Side-chain swaps in a minibinder against a cyclic nucleotide-binding protein

A methionine projects from a helix of the target, a cyclic nucleotide-binding protein from Pseudomonadota, into a largely nonpolar surface bordered by charged residues. An 82-residue minibinder with four helices is modelled against this surface. Every structure here, and every effect on binding, is a computational judgment rather than a measurement.

Target sequence: MSERFDFTKMFRGDEEVRALKAGDVLFREGDPGDLMYVVKSGDMEIMVRNHVLEQAGPGCIVGELALVDNSPRSATVTAVTDCEVIPIDRRGFTFMIQNTPFFALHVMGVLADRLRGMNVRPLAD

Starting binder sequence: SEAAELDAIKAQRAIDRLKTLVLVFELAGNPELLKAAKSFKKLIKEAEKKKLSVKEILSKTDKIFKANSILSLMEDKYYNNQ

The methionine is the target's M108, and the binder meets it with L21, V24, F25, L33 and M74. Binder helix 1 runs the length of the site, from I9 beside the target's V48 and L53 to L27 beside the target's F93 and I97. Each mutant is compared with the parent sequence, meaning the best design up to that point.

1. T20W+V24L+F65D ranks far worse than the starting design. The binder's T20 rests against target E64 and L111, while the much larger tryptophan also reaches L65, L67, V68 and F93 and hydrogen bonds to the E64 backbone. Leucine at binder position 24 exchanges target F93 for V107, and aspartate at 65 trades a nonpolar contact with target A112 for a salt bridge to R116. The binder shifts on the target, possibly to accommodate the added bulk on helix 1, although this mutant cannot separate the effects of its swaps.

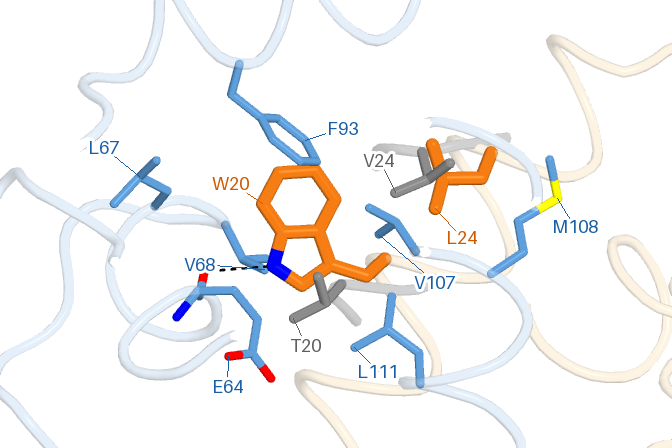
T20W and V24L are shown with old side chains in gray, new ones in orange, and target E64, L67, V68, F93, V107, M108 and L111 in blue. Each close-up shows one of several predicted models, with close polar atoms joined by dashes; the text follows the consensus of the predictions, so the two can differ.

2. T20S+L21S+F65D is predicted to be harmless, but brings no gain and is not kept. Serine at binder position 20 retains target L111, serine at 21 loses M108 and only grazes L111, and the aspartate lies at the edge of R116. The binder's L58 meanwhile picks up target M118 and N119. Since F65D is tolerated here, the previous loss more likely involves T20W, V24L or both.

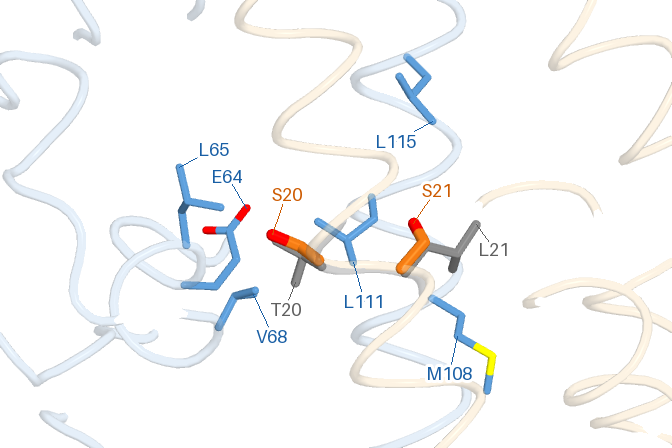
T20S and L21S are shown with target E64, L65, V68, M108, L111 and L115.

3. With I9E, predicted affinity falls. The binder's isoleucine nestles among target V48, R49, H51 and L53. Glutamate keeps V48 and forms a salt bridge with R49, but gives up H51 and L53. An ion pair apparently does not repay the loss of a branched nonpolar side chain covering this patch, so I9 stays.

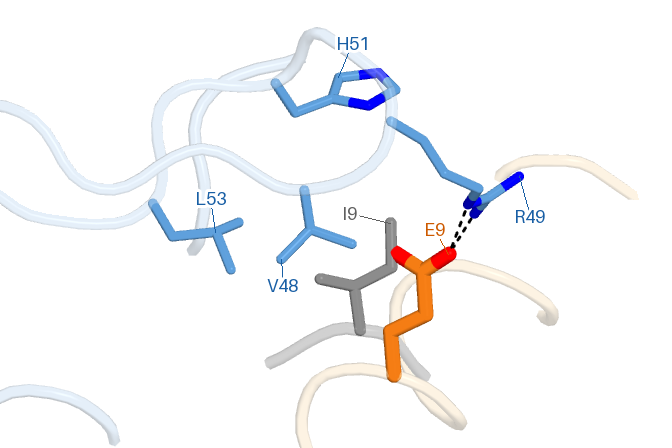
I9E is shown among target V48, R49, H51 and L53.

4. L27R is predicted to impair binding. The binder's leucine lies against target F93, T94 and I97, with a backbone hydrogen bond to Q98. Arginine retains only the I97 contact. Its long, charged side chain is probably a poor match for a surface on which leucine can shield nonpolar atoms from water.

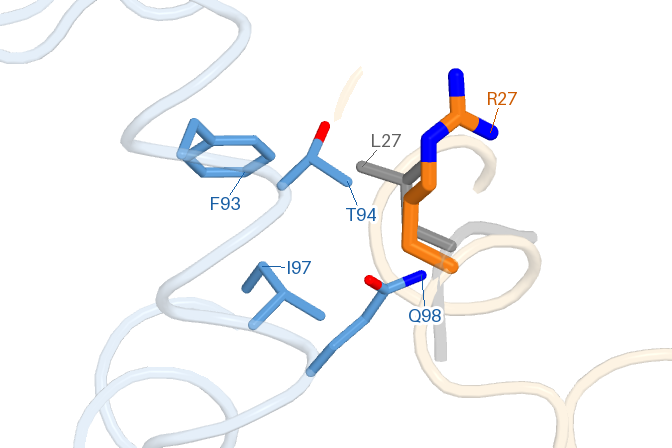
L27R is shown beside target F93, T94, I97 and Q98.

5. Y79Q leaves the ranking about where it was. This tyrosine on binder helix 4 only brushes target R4, and glutamine makes no lasting contact with the target. The position seems to contribute little to the interface, and the parent sequence is retained.

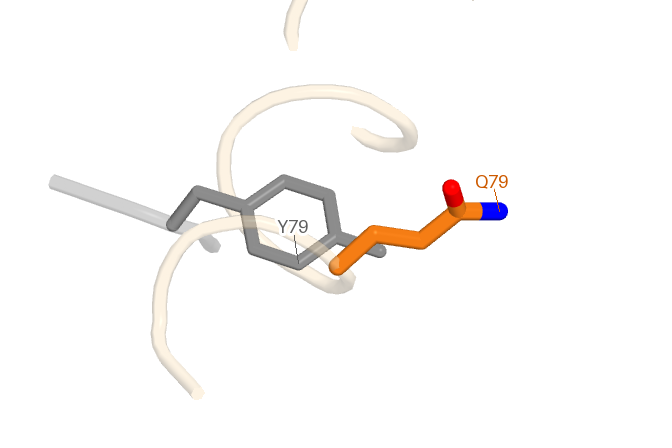
Y79Q is shown with the old binder laid onto the new pose and no target residue near enough to draw.

6. R13Q is predicted to be neutral and is not adopted. The binder's arginine touches target L53 and forms a salt bridge with E54, whereas glutamine keeps only L53. Elsewhere, binder A14 gains target M118, and binder L58 gains M118 and N119. Either the salt bridge is worth little in this setting, as is common for exposed ion pairs, or the new contacts offset its loss.

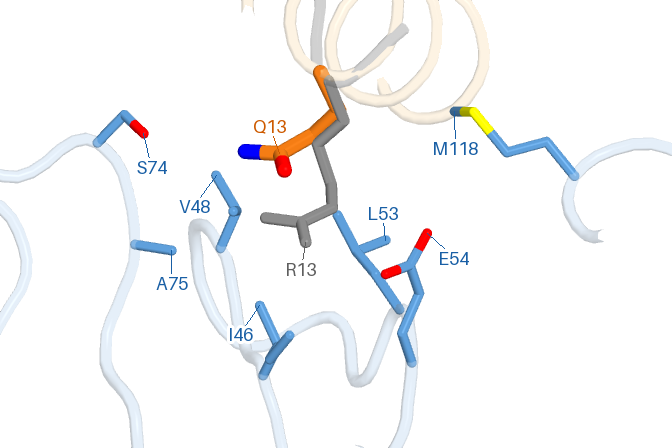
R13Q is shown with target I46, V48, L53, E54, S74, A75 and M118.

7. K10I+L21W+V24F ranks worse. Isoleucine gives binder position 10, previously without a steady partner, contacts with target M118 and R121. Tryptophan at 21 leaves target M108 for A112 and L115, and phenylalanine at 24 leaves F93 for A104. The binder's R13, L18 and F65 lose their respective contacts with target L53, L115 and A112. The large rings may be displacing their neighbors, but no single swap can be blamed.

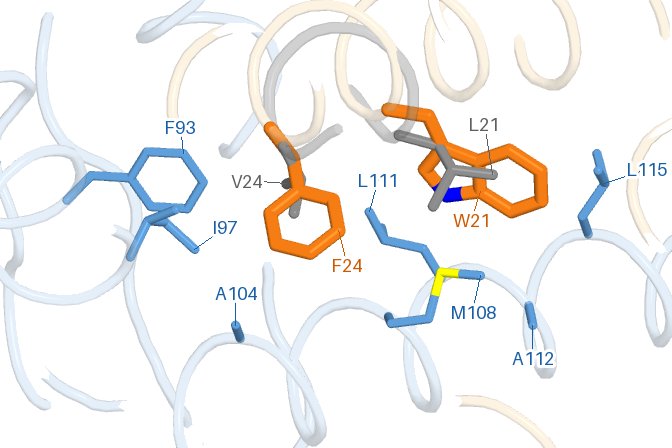
V24F and L21W are shown with target F93, I97, A104, M108, L111, A112 and L115.

8. R17T raises predicted affinity sharply, and this mutant becomes the parent sequence. The binder's R17 forms a salt bridge with target E54, but also holds its positive charge close to that of target R114. Threonine gives up the bridge while preserving the contacts with target L111, R114 and L115. One helical turn away, binder R13 now settles against target I46, R114 and M118. The likely explanation is that a small, neutral side chain both relieves repulsion and leaves room for its neighbor to fit.

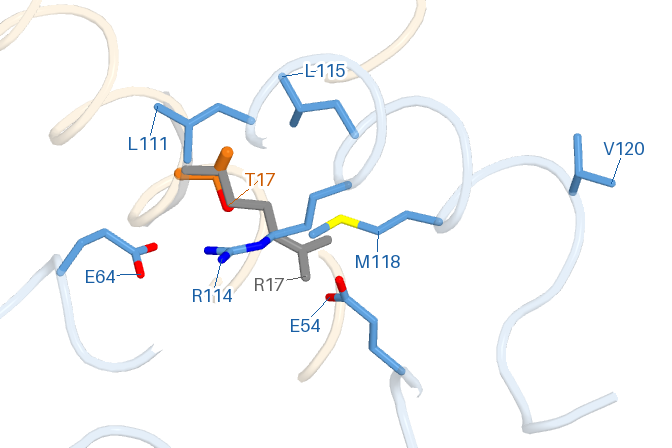
R17T is shown with target E54, E64, L111, R114, L115, M118 and V120.

9. L33F ranks level with the new parent sequence and is set aside. In that parent, the leucine on binder helix 2 scarcely reaches target M108, while phenylalanine makes fuller contact. Binder R13 loses target I46, however, and binder E75 loses a salt bridge to target R116. These small changes may cancel.

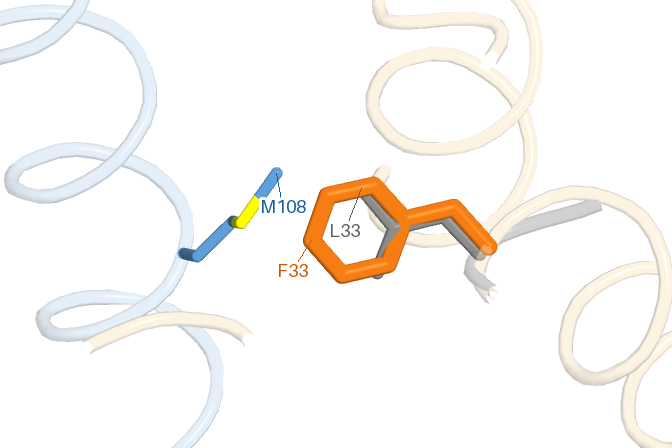
L33F is shown next to target M108.

10. K10W has little effect on predicted affinity. The binder's lysine donates a hydrogen bond to the backbone of target M118. Tryptophan replaces it with a broad contact across target L53, M118 and R121, while binder E2 parts from target H51. One interaction appears to substitute for the other, and K10 remains.

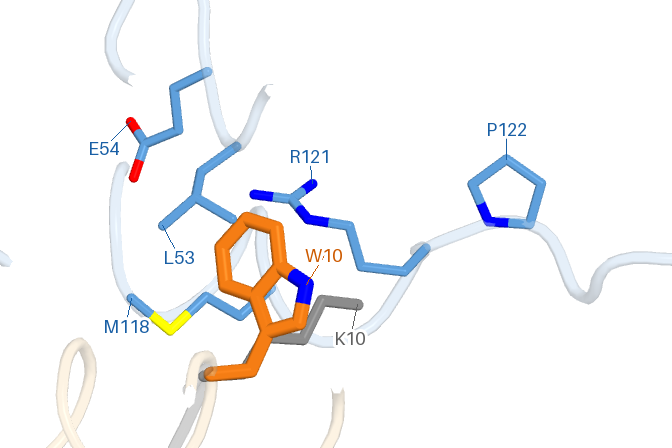
K10W is shown with target L53, E54, M118, R121 and P122.

11. R13Y is predicted to be harmless, with no gain to carry forward. Tyrosine covers the same target residues as the binder's arginine: I46, L53, R114 and M118. Hydrogen bonds to target E54 and R114 replace both the attraction to E54 and the repulsion from R114. Removing a positive charge near R114 is thus not always enough to help, which suggests that size also matters at binder position 17.

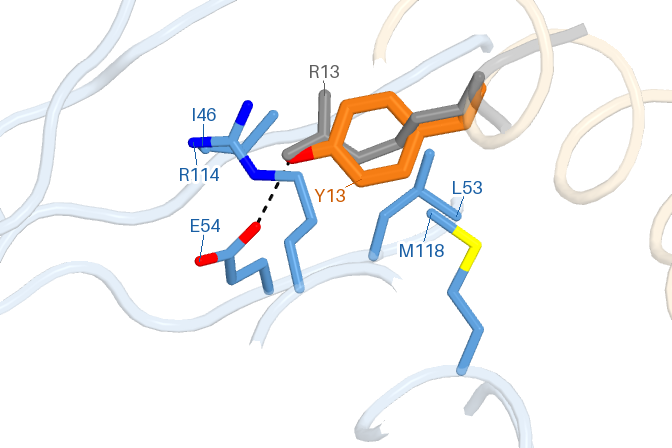
R13Y is shown among target I46, L53, E54, R114 and M118.

12. I9W+K10F+V24Y is predicted to be very harmful. Tryptophan at binder position 9 finds no stable contact, abandoning target V48, R49, H51 and L53. Phenylalanine at 10 touches target L123 in place of the lysine's bond to M118. Tyrosine at 24 keeps target I97 and M108 but exchanges F93 for A104, to whose backbone it hydrogen bonds. The vacated patch at position 9 is a plausible cause, given I9E, though the other swaps may share the cost.

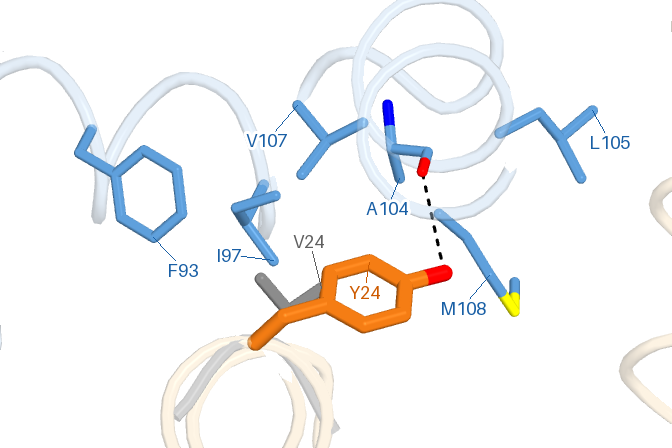
V24Y is shown with target F93, I97, A104, L105, V107 and M108.

13. A28V+L33F+K77M is predicted to improve binding, and all three swaps join R17T in the parent sequence. Valine at binder position 28 remains marginal, skimming target I97, A104 and M108, while phenylalanine at 33 firms up the contact with M108. On binder helix 4, methionine replaces a lysine that had no steady partner and lies against target P101 and L105. Binder L27, V54 and N81 also gain contacts with target Q98, M118 and P101, respectively. Because L33F alone was neutral, the added nonpolar coverage from M77 is an attractive explanation, but the gain can be assigned only to the combination.

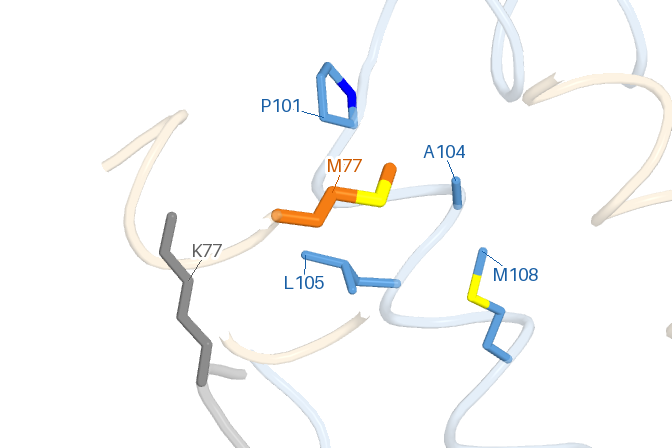
K77M is shown with target P101, A104, L105 and M108, with the old binder laid onto the new pose.

14. V24A ranks about the same as this parent sequence, so valine stays. The binder's valine sits against target F93, I97 and M108, whereas alanine makes only glancing contact with I97, V107 and M108. Binder T17 gains a hydrogen bond to target R114, while binder L27 and V54 lose their newly acquired contacts. Position 24 evidently tolerates a smaller side chain. Every mutant that enlarged it ranked lower, although each carried other swaps too.

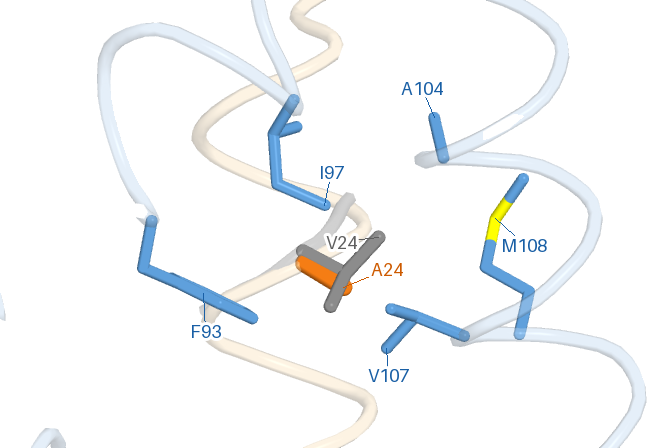
V24A is shown with target F93, I97, A104, V107 and M108.

15. For K41R+M74I+Y78F, predicted affinity falls. Binder position 41 makes no lasting target contact as either lysine or arginine. Isoleucine at 74 keeps target M108 but loses L105, and phenylalanine at 78 moves from target M1, F102 and L105 to G109 and D113. Binder M77 also loses target P101, although binder E75 gains a salt bridge to R116. The loss probably reflects a looser fit of helix 4 around target L105, without showing which swap is responsible.

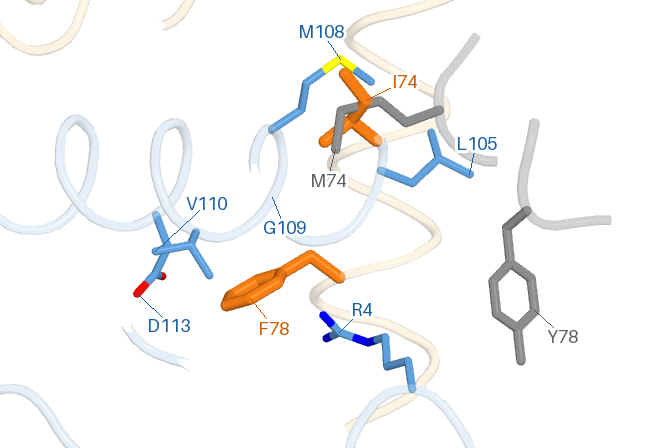
Y78F and M74I are shown with target R4, L105, M108, G109, V110 and D113, with the old binder laid onto the new pose.

16. E5L is predicted neither to help nor to harm, and is not kept. The binder's glutamate lies along target R49 and forms a salt bridge with it. Leucine only brushes R49 and H51, while binder E2 gains a hydrogen bond to target H51. This peripheral ion pair appears to be replaceable.

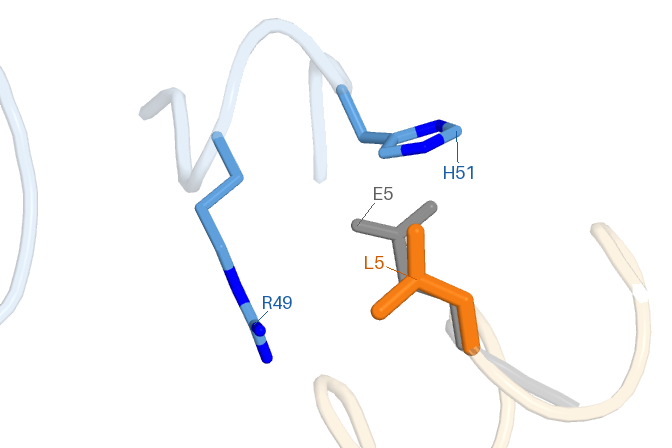
E5L is shown beside target R49 and H51.

The best design overall is R17T+A28V+L33F+K77M. It ranks far better than the start, and its interface is predicted with confidence.

Final binder sequence: SEAAELDAIKAQRAIDTLKTLVLVFELVGNPEFLKAAKSFKKLIKEAEKKKLSVKEILSKTDKIFKANSILSLMEDMYYNNQ

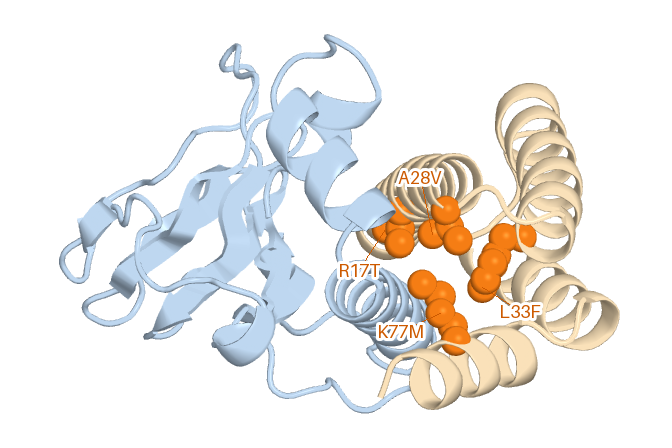
The whole final complex is shown with the target in pale blue, the binder in pale orange, and side chains that differ from the start as orange spheres.

Against this target, the predictions favor a first helix held by medium-sized nonpolar side chains at both ends of the site. Binder I9 covers target V48, R49, H51 and L53, and binder L27 covers target F93, T94 and I97. The charged replacement tried at each ranks worse. Between them, binder position 17 does far better with small, neutral threonine than with arginine beside target R114. Binder positions 20, 21 and 24 accept smaller side chains, whereas the combinations placing aromatic rings there all rank lower.

The predictions also favor nonpolar coverage of target P101, F102, L105 and M108, supplied in the best design by binder F33, M74, M77 and Y78, although the support for this comes from grouped swaps. Binder positions 5, 10, 13 and 79 are more permissive, and the salt bridges from E5 and R13 can each be given up at little predicted cost. The changes to avoid are charge at binder positions 9 and 27, a long positive side chain at 17, extra bulk around 20, 21 and 24, and swaps that draw helix 4 away from the target's L105.